Nanobody variants against a YdhG-like protein

The target is a YdhG-like domain-containing protein from Actinomycetes.

Target sequence: MGTVDDYLQGLDAADRAAIARVYEIAREVVPEAEQGLGYGMPALVHRGKPLISVKRTQKHIGVYPFSPEAVSAVADAVGRVPATGLDKGTVRFQPEHPLPADVVRALVTARRSQIEG

Starting nanobody, numbered sequentially along the chain: QVQLVESGGGMVQPGGSLRLSCAASGFTFDSLIESWVRRAPGKGPEWVSYIFVEEDDTDYADSVKGRFTISRDNAKNTLYLQMNSLKPEDTALYYCARMDLVSPYDSKEIWGQGTQVTVSS

The predicted pose of the binder on its target:
């Protein structure tokens, strides 16, 4: 069982569904991504580099593409989603207001491009 | 450049406690994430715990919840892992790691060399 799968099993149902959805979209963008660690967090890994990690905190779900540049690329779109925010390499959302699929795809695409050069 | 040095490992009997330290020295950037990762004999890396520095928010692997506590001393630029109720399956080489924000556009992964924890009778 992979690092992301193990993490998901420990979540309540609402968080599990919301987080799994982001990872599913990420795998659509990078089907060859493998489960591993990014800076010690469960993450999808592409070409040996962390692609994306998604985590429940006390206050929100955080999306960590390991790239402040990728986060900046989606700033306008995130600003249109209720109860979402941006900070220091992070996109934050609530399960009640999931990130649009095209925002998740844009995040992952930007990080994939950074990894691939 | 930041250098990370772990200490506090050793041999301990089941049920015992150890406190690991990870001291950061040299020029430092803003750290977003600081974490502990362990590698048991014959196994791949397993995340143990991490802390989001600015949110002071922590998380733990299920296998260590309630037994391990991650903390930070900002004045000493040191990350800690308090390990209680140690079990033989906690035997591993323990590493600390940081995700430092080196620019508005980039981050850097920094690892220590690890400290050995051995739990056996």
């Amino acid at each position: 069982m992979g690092t992301v799968d193990d993490y998901l099993q420990g979540l309540d149902a609402a968080d599990r569904a919301a987080i799994a959805r982001v990872y599913e979209i990420a795998r659509e963008v990078v089907p060859e991504a493998e489960q591993g660690l990014g800076y010690g967090m469960p993450a999808l890994v592409h070409r040996g580099k962390p692609l994306i990690s998604v985590k429940r905190t006390q206050k929100h779900i955080g999306v960590y593409p390991f790239s402040p540049e990728a986060v900046s690329a989606v700033a306008d779109a995130v600003g249109r989603v209720p109860a979402t925010g941006l900070d220091k390499g992070t996109v934050r959302f609530q399960p009640e207001h999931p990130l649009p699929a095209d925002v998740v795809r844009a995040l992952v695409t930007a990080r994939r491009s950074q990894i691939e050069g | 450049q930041v250098q990370l040095v772990e200490s506090g490992g050793g041999m301990v009997q089941p049920g015992g406690s150890l406190r690991l330290s990870c001291a950061a020295s040299g020029f430092t950037f803003d750290s977003l994430i600081e974490s502990w990762v362990r590698r048991a004999p014959g196994k791949g890396p397993e995340w143990v715990s991490y802390i989001f520095v600015e949110e002071d928010d922590t998380d733990y692997a299920d296998s260590v919840k309630g037994r391990f506590t991650i903390s930070r001393d900002n004045a000493k630029n040191t990350l800690y892992l308090q390990m209680n109720s140690l079990k033989p399956e906690d035997t591993a080489l323990y590493y600390c790691a940081r995700m430092d924000l080196v620019s508005p556009y980039d981050s850097k992964e920094i690892w220590g060399q690890g400290t050995q924890v051995t739990v056996s009778s």

All structures and changes in binding described here are computed predictions, not measurements.

Step 1. Problem: What do L32F in CDR1 and E55D in CDR2 do to the starting binder? Solution: Predicted binding is essentially unchanged. Neither version docks convincingly, so there are no contacts to compare, and the start remains the parent sequence.

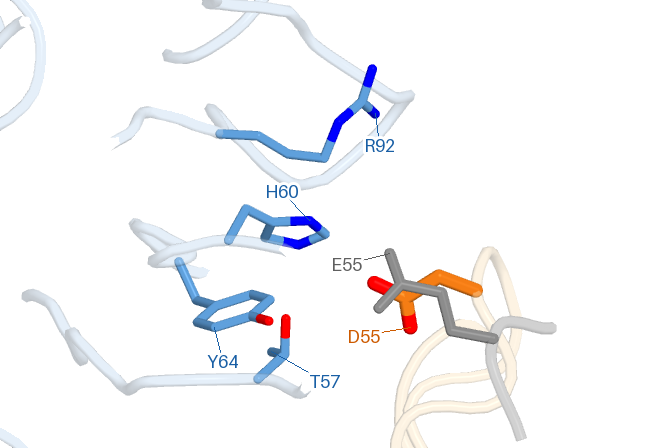
E55D near target His60 and Arg92, with the old side chain gray, the new one orange and target residues blue. In every panel, a dashed line is a polar contact in that particular model; only those that persist from model to model count as bonds in the text.

Step 2. Problem: What if E55D comes with F52L and Y105L instead? Solution: Predicted binding is greatly improved. A defined pose appears, with binder Leu52 against target Met41 and Tyr64. Binder Asp55 hydrogen-bonds to target His60 and Tyr64 and pairs with the positive Arg92, while binder Leu105 only grazes the surface. Since E55D does not rescue step 1, replacing one or both aromatic rings probably matters. All three mutations enter the parent sequence.

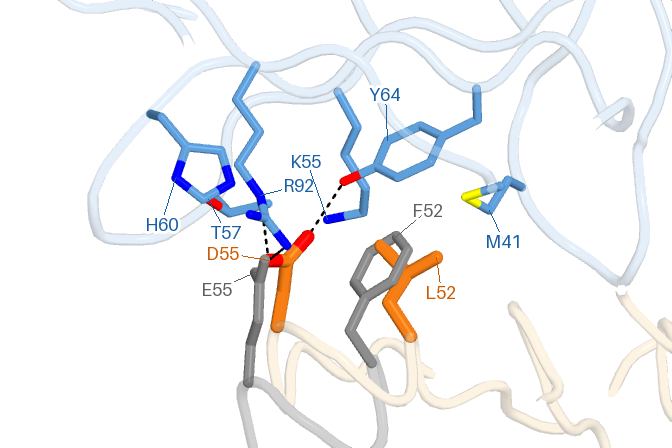
E55D and F52L beside target Met41, His60, Tyr64 and Arg92.

Step 3. Problem: How do L52F and D55I fare? Solution: Predicted affinity falls sharply, and no reliable pose remains. Isoleucine cannot supply the hydrogen bonds or salt bridge of binder Asp55, and phenylalanine may fit less well than leucine.

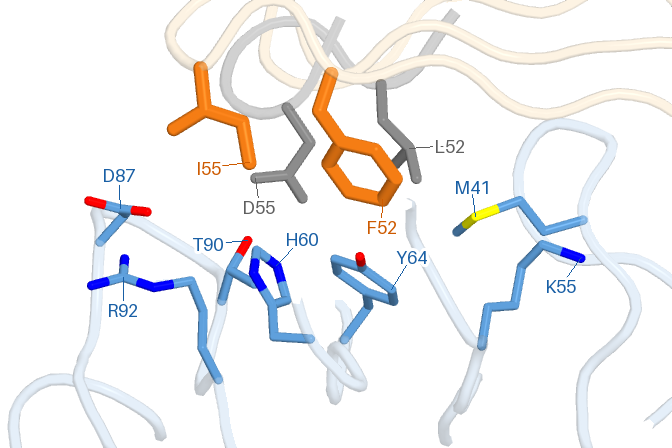
D55I and L52F with target Met41, His60, Tyr64 and Arg92.

Step 4. Problem: What follows from adding aromatic rings with E54W, D57W and P104Y? Solution: Predicted binding is reduced. Binder Trp54 removes a negative charge near target Asp87, but binder Trp57 gives up the salt bridge to target Lys55, which may outweigh that relief. Binder Tyr104 finds no lasting partner.

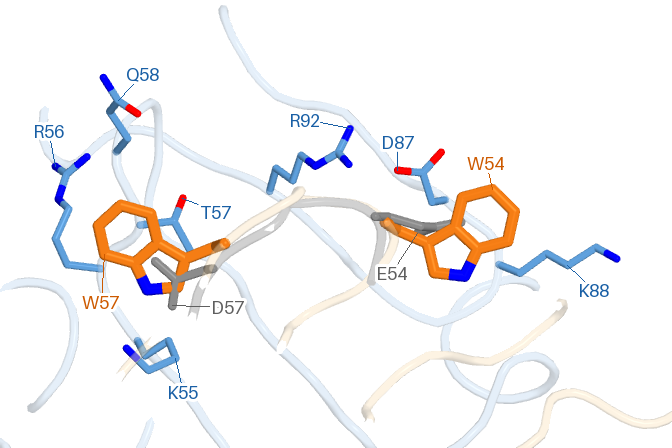
E54W and D57W near target Lys55, Thr57 and Asp87.

Step 5. Problem: How does the binder respond to R98P and L105I in CDR3? Solution: The pair is predicted to impair binding. Binder Ile105 reaches target Lys49, Gln114 and Ile115, but the pose shifts and binder Asp55 loses its bonds to target Tyr64 and Arg92. The new packing apparently does not repay those losses.

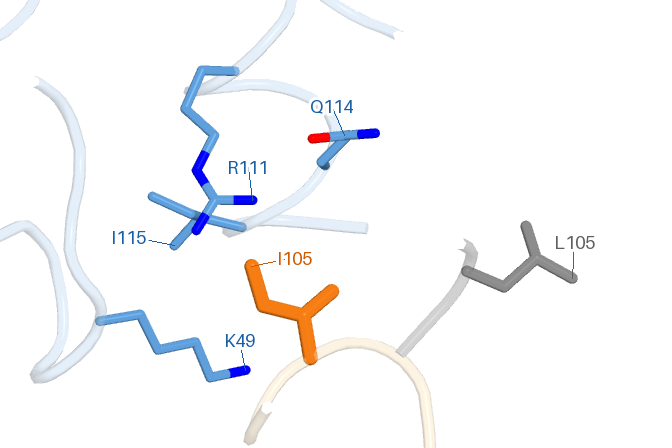
L105I near target Lys49, Gln114 and Ile115, with the old binder overlaid on the new pose.

Step 6. Problem: What happens with S35M and L52F? Solution: Predicted affinity drops steeply, and the docking becomes uncertain. Methionine lacks the hydroxyl with which binder Ser35 can bond to the backbone of target Tyr39. Binder Phe52 again accompanies an unsettled pose, though its effect is not isolated.

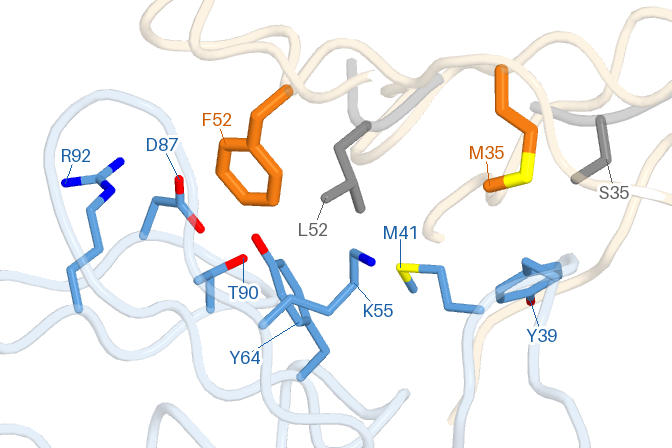
L52F and S35M with target Tyr39, Met41 and Tyr64.

Step 7. Problem: Where do I33L, S35R and P104D lead? Solution: Predicted affinity falls. Binder Leu33 keeps target Tyr39 but loses Met41, and binder Arg35 rests against target Tyr39 without serine's hydrogen bond. A small polar side chain may suit that backbone better.

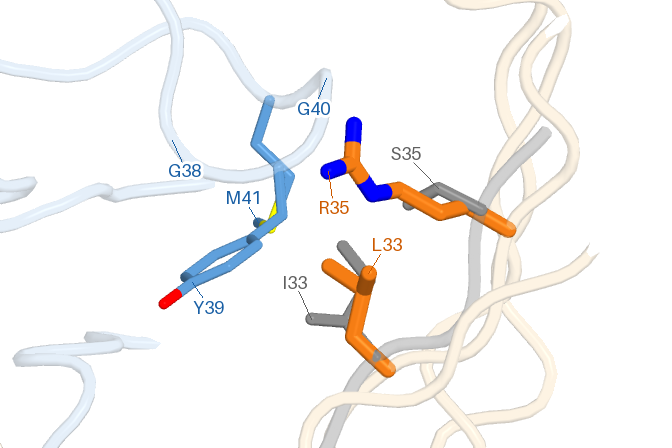
I33L and S35R beside target Tyr39, Gly40 and Met41.

Step 8. Problem: What is the effect of Y50W and L52W? Solution: Predicted binding is reduced. Both tryptophans make hydrogen bonds, but the binder moves, perhaps to accommodate their bulk. Its Asp55 loses hydrogen bonds to target His60 and Tyr64, and its Asp57 no longer pairs with target Lys55.

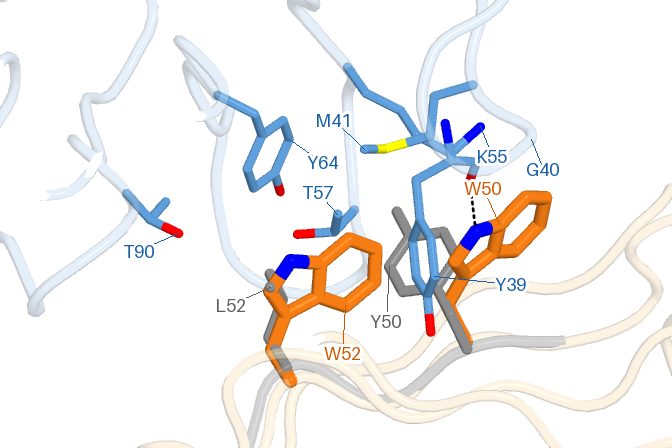
Y50W and L52W near target Tyr39, Met41 and Tyr64, with the old binder overlaid on the new pose.

Step 9. Problem: What comes of D55E and D106R? Solution: Predicted affinity rises. Binder Glu55, the starting residue, keeps the hydrogen bonds to target His60 and Tyr64, though not the Arg92 salt bridge. Binder Arg106 only brushes target Pro68, but its neighbor Leu105 gains a backbone-to-backbone hydrogen bond with target Glu69. Better seating of CDR3 may contribute. Both mutations join the parent sequence.

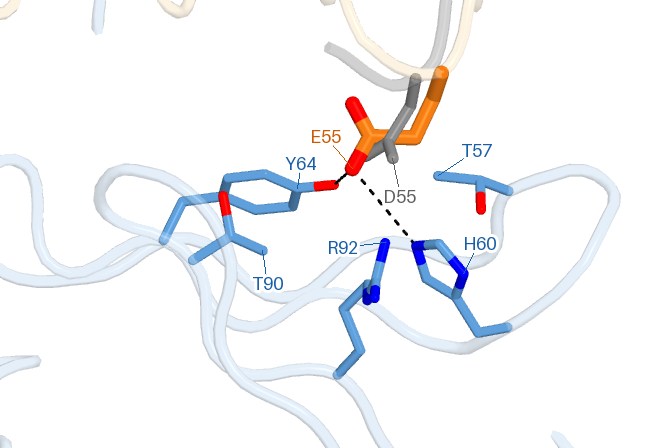
D55E among target Thr57, His60, Tyr64 and Arg92.

Step 10. Problem: How do S35T, Y50G and L105I compare with this parent sequence? Solution: Predicted binding is greatly reduced. Glycine strips away binder Tyr50's contacts with target Gly40, Met41 and Lys55, probably leaving a gap. Binder Thr35 misses the bond to the target Tyr39 backbone, and binder Trp47 parts from target Leu37 and Tyr39.

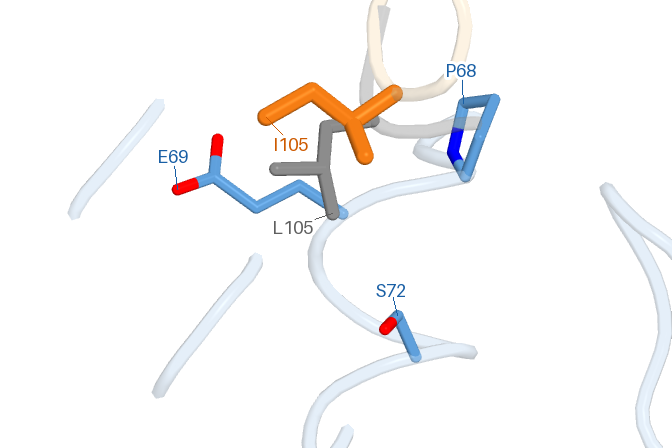
L105I beside target Pro68, Glu69 and Ser72.

Step 11. Problem: What about Y50I with M99D? Solution: These are predicted to impair binding severely. Binder Ile50 cannot hydrogen-bond to target Lys55, and binder Asp99 loses target Phe66 as the pose changes. Placing a charge against the target's aromatic Tyr39 may also be costly.

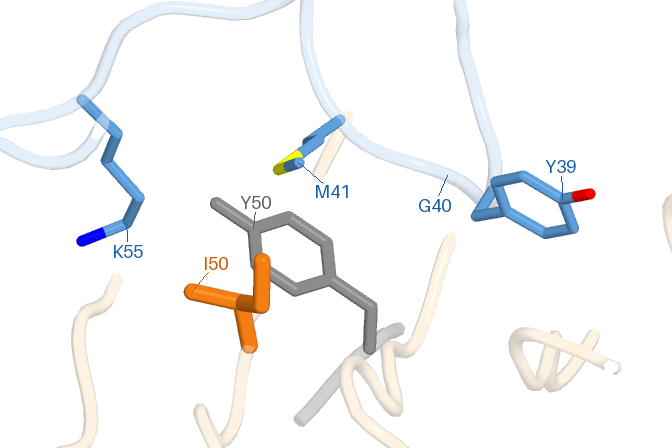
Y50I with target Tyr39, Gly40, Met41 and Lys55.

Step 12. Problem: What results from L52Y, M99L and P104G? Solution: Predicted binding is improved. Binder Tyr52 still lies against target Met41 and Tyr64 and adds hydrogen bonds to Thr90 and the Gly89 backbone, plausibly through the hydroxyl that phenylalanine lacks. Binder Glu54 gains a bond to the target Lys88 backbone. Binder Leu99 retains target Tyr39 and Phe66, while binder Gly104 makes no persistent contact. The three pass together into the parent sequence.

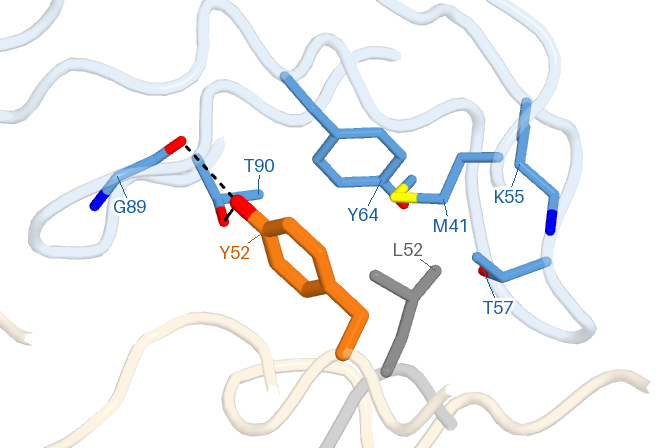
L52Y among target Met41, Tyr64, Gly89 and Thr90.

Step 13. Problem: How does the design take I33Y, E54D and E109A? Solution: Predicted affinity falls a long way, leaving no dependable pose. Alanine cannot reproduce binder Glu109's hydrogen bond to target Tyr39. Binder Tyr33 may crowd target Tyr39 and Phe66, and binder Asp54 may fall short of the target's Lys88 loop.

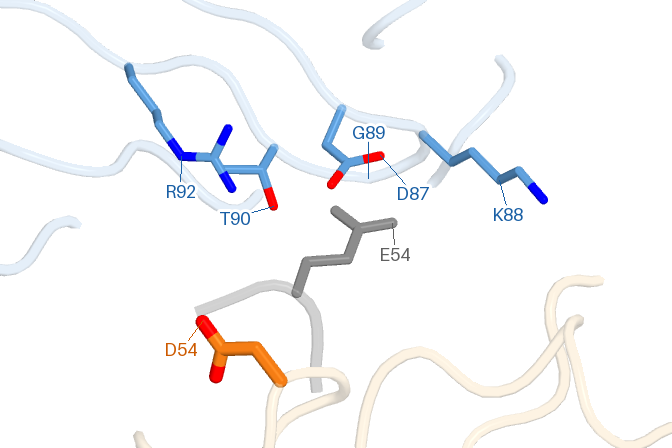
E54D near target Asp87, Lys88 and Thr90, with the variant overlaid on the earlier pose.

Step 14. Problem: What do D30N, Y52N and E54L bring? Solution: Predicted binding is much reduced. Neutral binder Asn30 loses the salt bridge to target Lys88, and binder Asn52 scarcely reaches target Met41 and Tyr64. Binder Leu54 keeps its backbone bond to target Arg92, but its side chain cannot replace glutamate's hydrogen bonds.

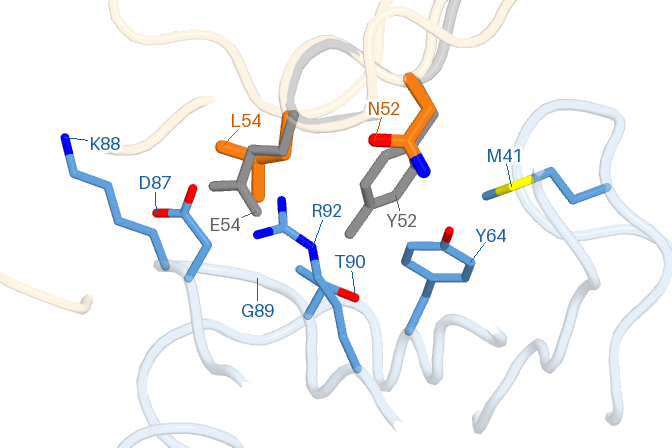
E54L and Y52N with target Met41, Tyr64, Gly89 and Arg92.

Step 15. Problem: What is the outcome of D30T, L99T and L101Q? Solution: Predicted affinity plunges, and the binder cannot be placed reliably. The mutations remove the charge facing target Lys88 and put polar groups where leucines cover target Tyr39, Phe66 and Pro68, a surface that probably prefers hydrophobic partners.

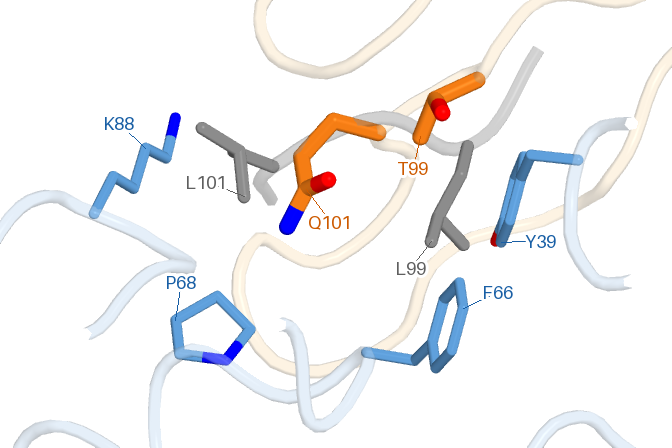
L101Q and L99T near target Tyr39, Phe66, Pro68 and Lys88.

Step 16. Problem: How do L32Q and E109L perform? Solution: They are predicted to impair binding strongly. Binder Gln32 adds hydrogen bonds to target Gly89 and Thr90, but binder positions 109 and 35 both lose theirs to target Tyr39. With other contacts both gained and lost, the size of the drop is not fully explained.

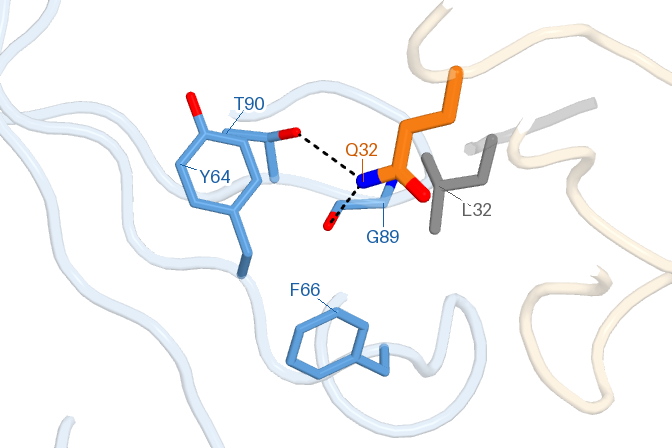
L32Q beside target Phe66, Gly89 and Thr90.

Step 17. Problem: What changes with E54D, D57N and R106T? Solution: Predicted binding is sharply reduced. Binder Asp54 has glutamate's charge but is one carbon shorter, and the hydrogen bonds around target Lys88 to Arg92 disappear, suggesting that reach matters. Binder Asn57 hydrogen-bonds to target Lys55 and Tyr64 but forms no salt bridge.

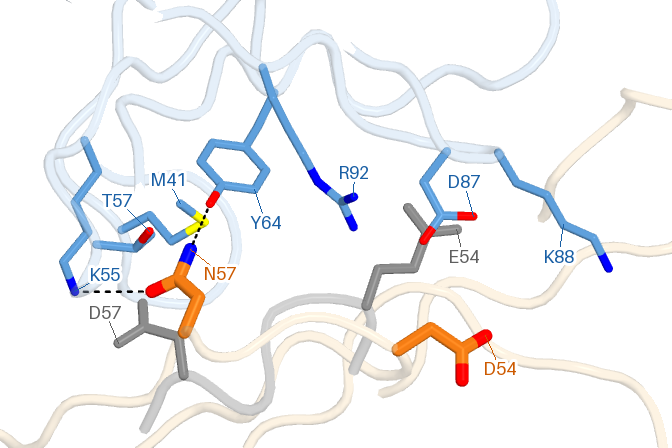
E54D and D57N with target Lys55, Tyr64, Asp87 and Arg92.

Step 18. Problem: What if D57N is combined with Y52T and L99N? Solution: Predicted affinity falls heavily. Binder Thr52 still touches target Met41 and Tyr64 but lacks tyrosine's bonds to Gly89 and Thr90. Binder Asn57 loses target Lys55, and binder Asn99 bonds to target Tyr39 but leaves Phe66.

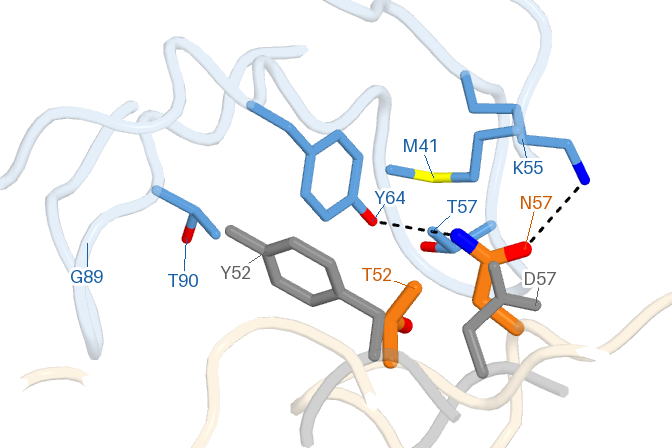
Y52T and D57N near target Met41, Lys55, Tyr64 and Thr90.

Step 19. Problem: How do L32T, S35D and L105F turn out? Solution: Predicted binding is greatly reduced, with no convincing pose to inspect. Binder Asp35 may bury a charge beside the target Tyr39 backbone, and binder Phe105 may be too bulky near target Glu69 and Ser72.

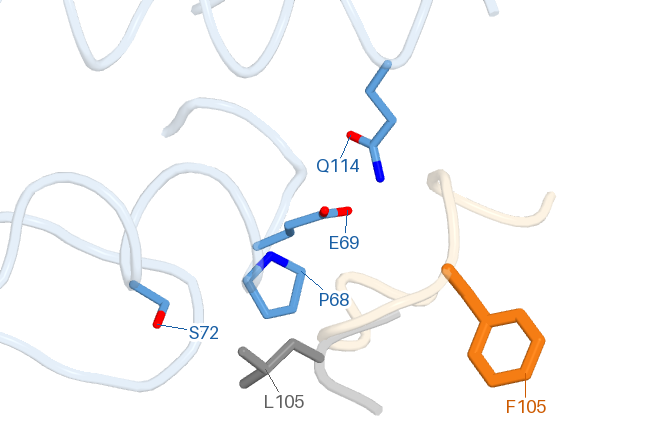
L105F near target Glu69 and Ser72, with the variant overlaid on the earlier pose.

The best design is the parent sequence from step 12, with predicted binding far above that of the start. It carries F52Y, M99L, P104G, Y105L and D106R, while position 55 is back to glutamate.

Final sequence: QVQLVESGGGMVQPGGSLRLSCAASGFTFDSLIESWVRRAPGKGPEWVSYIYVEEDDTDYADSVKGRFTISRDNAKNTLYLQMNSLKPEDTALYYCARLDLVSGLRSKEIWGQGTQVTVSS

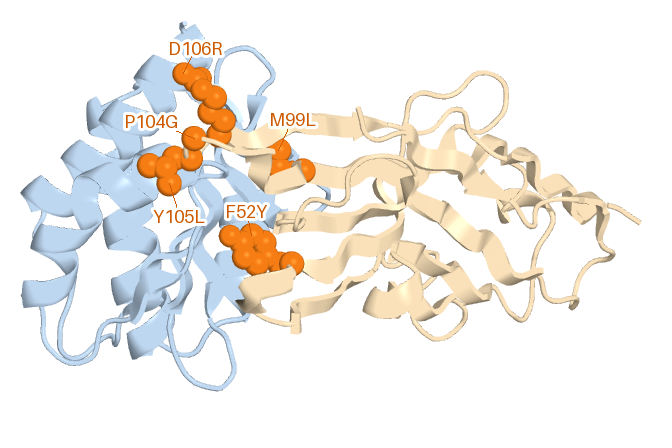
The final complex, with the target pale blue, the binder pale orange and side chains that differ from the start as orange spheres.

The predictions favor a binder that combines hydrophobic packing with well-placed acids, although the mutations come in groups and individual roles are inferred. Binder Ile33 and Leu99 cover target Tyr39 and Phe66, binder Leu101 covers target Pro68, and binder Leu105 lies along target Glu69 and Ser72. The binder's Trp47 and Tyr50 pack along the target stretch from Leu37 to Met41, where binder Ser35 and Glu109 add hydrogen bonds. At binder position 52, tyrosine offers both packing and polar bonds.

Among the binder's acids, Asp30, Glu55 and Asp57 pair with target Lys88, Arg92 and Lys55, respectively. Binder Glu54 is favored despite the nearby target Asp87, apparently because it reaches the adjoining loop.

The predictions disfavor variants that neutralize these acids, shorten binder Glu54, shrink Tyr50 or Tyr52, enlarge Ser35, or make positions 99 and 101 polar. They also count against phenylalanine at 52 and paired tryptophans in CDR2, where new contacts come at the expense of existing polar bonds.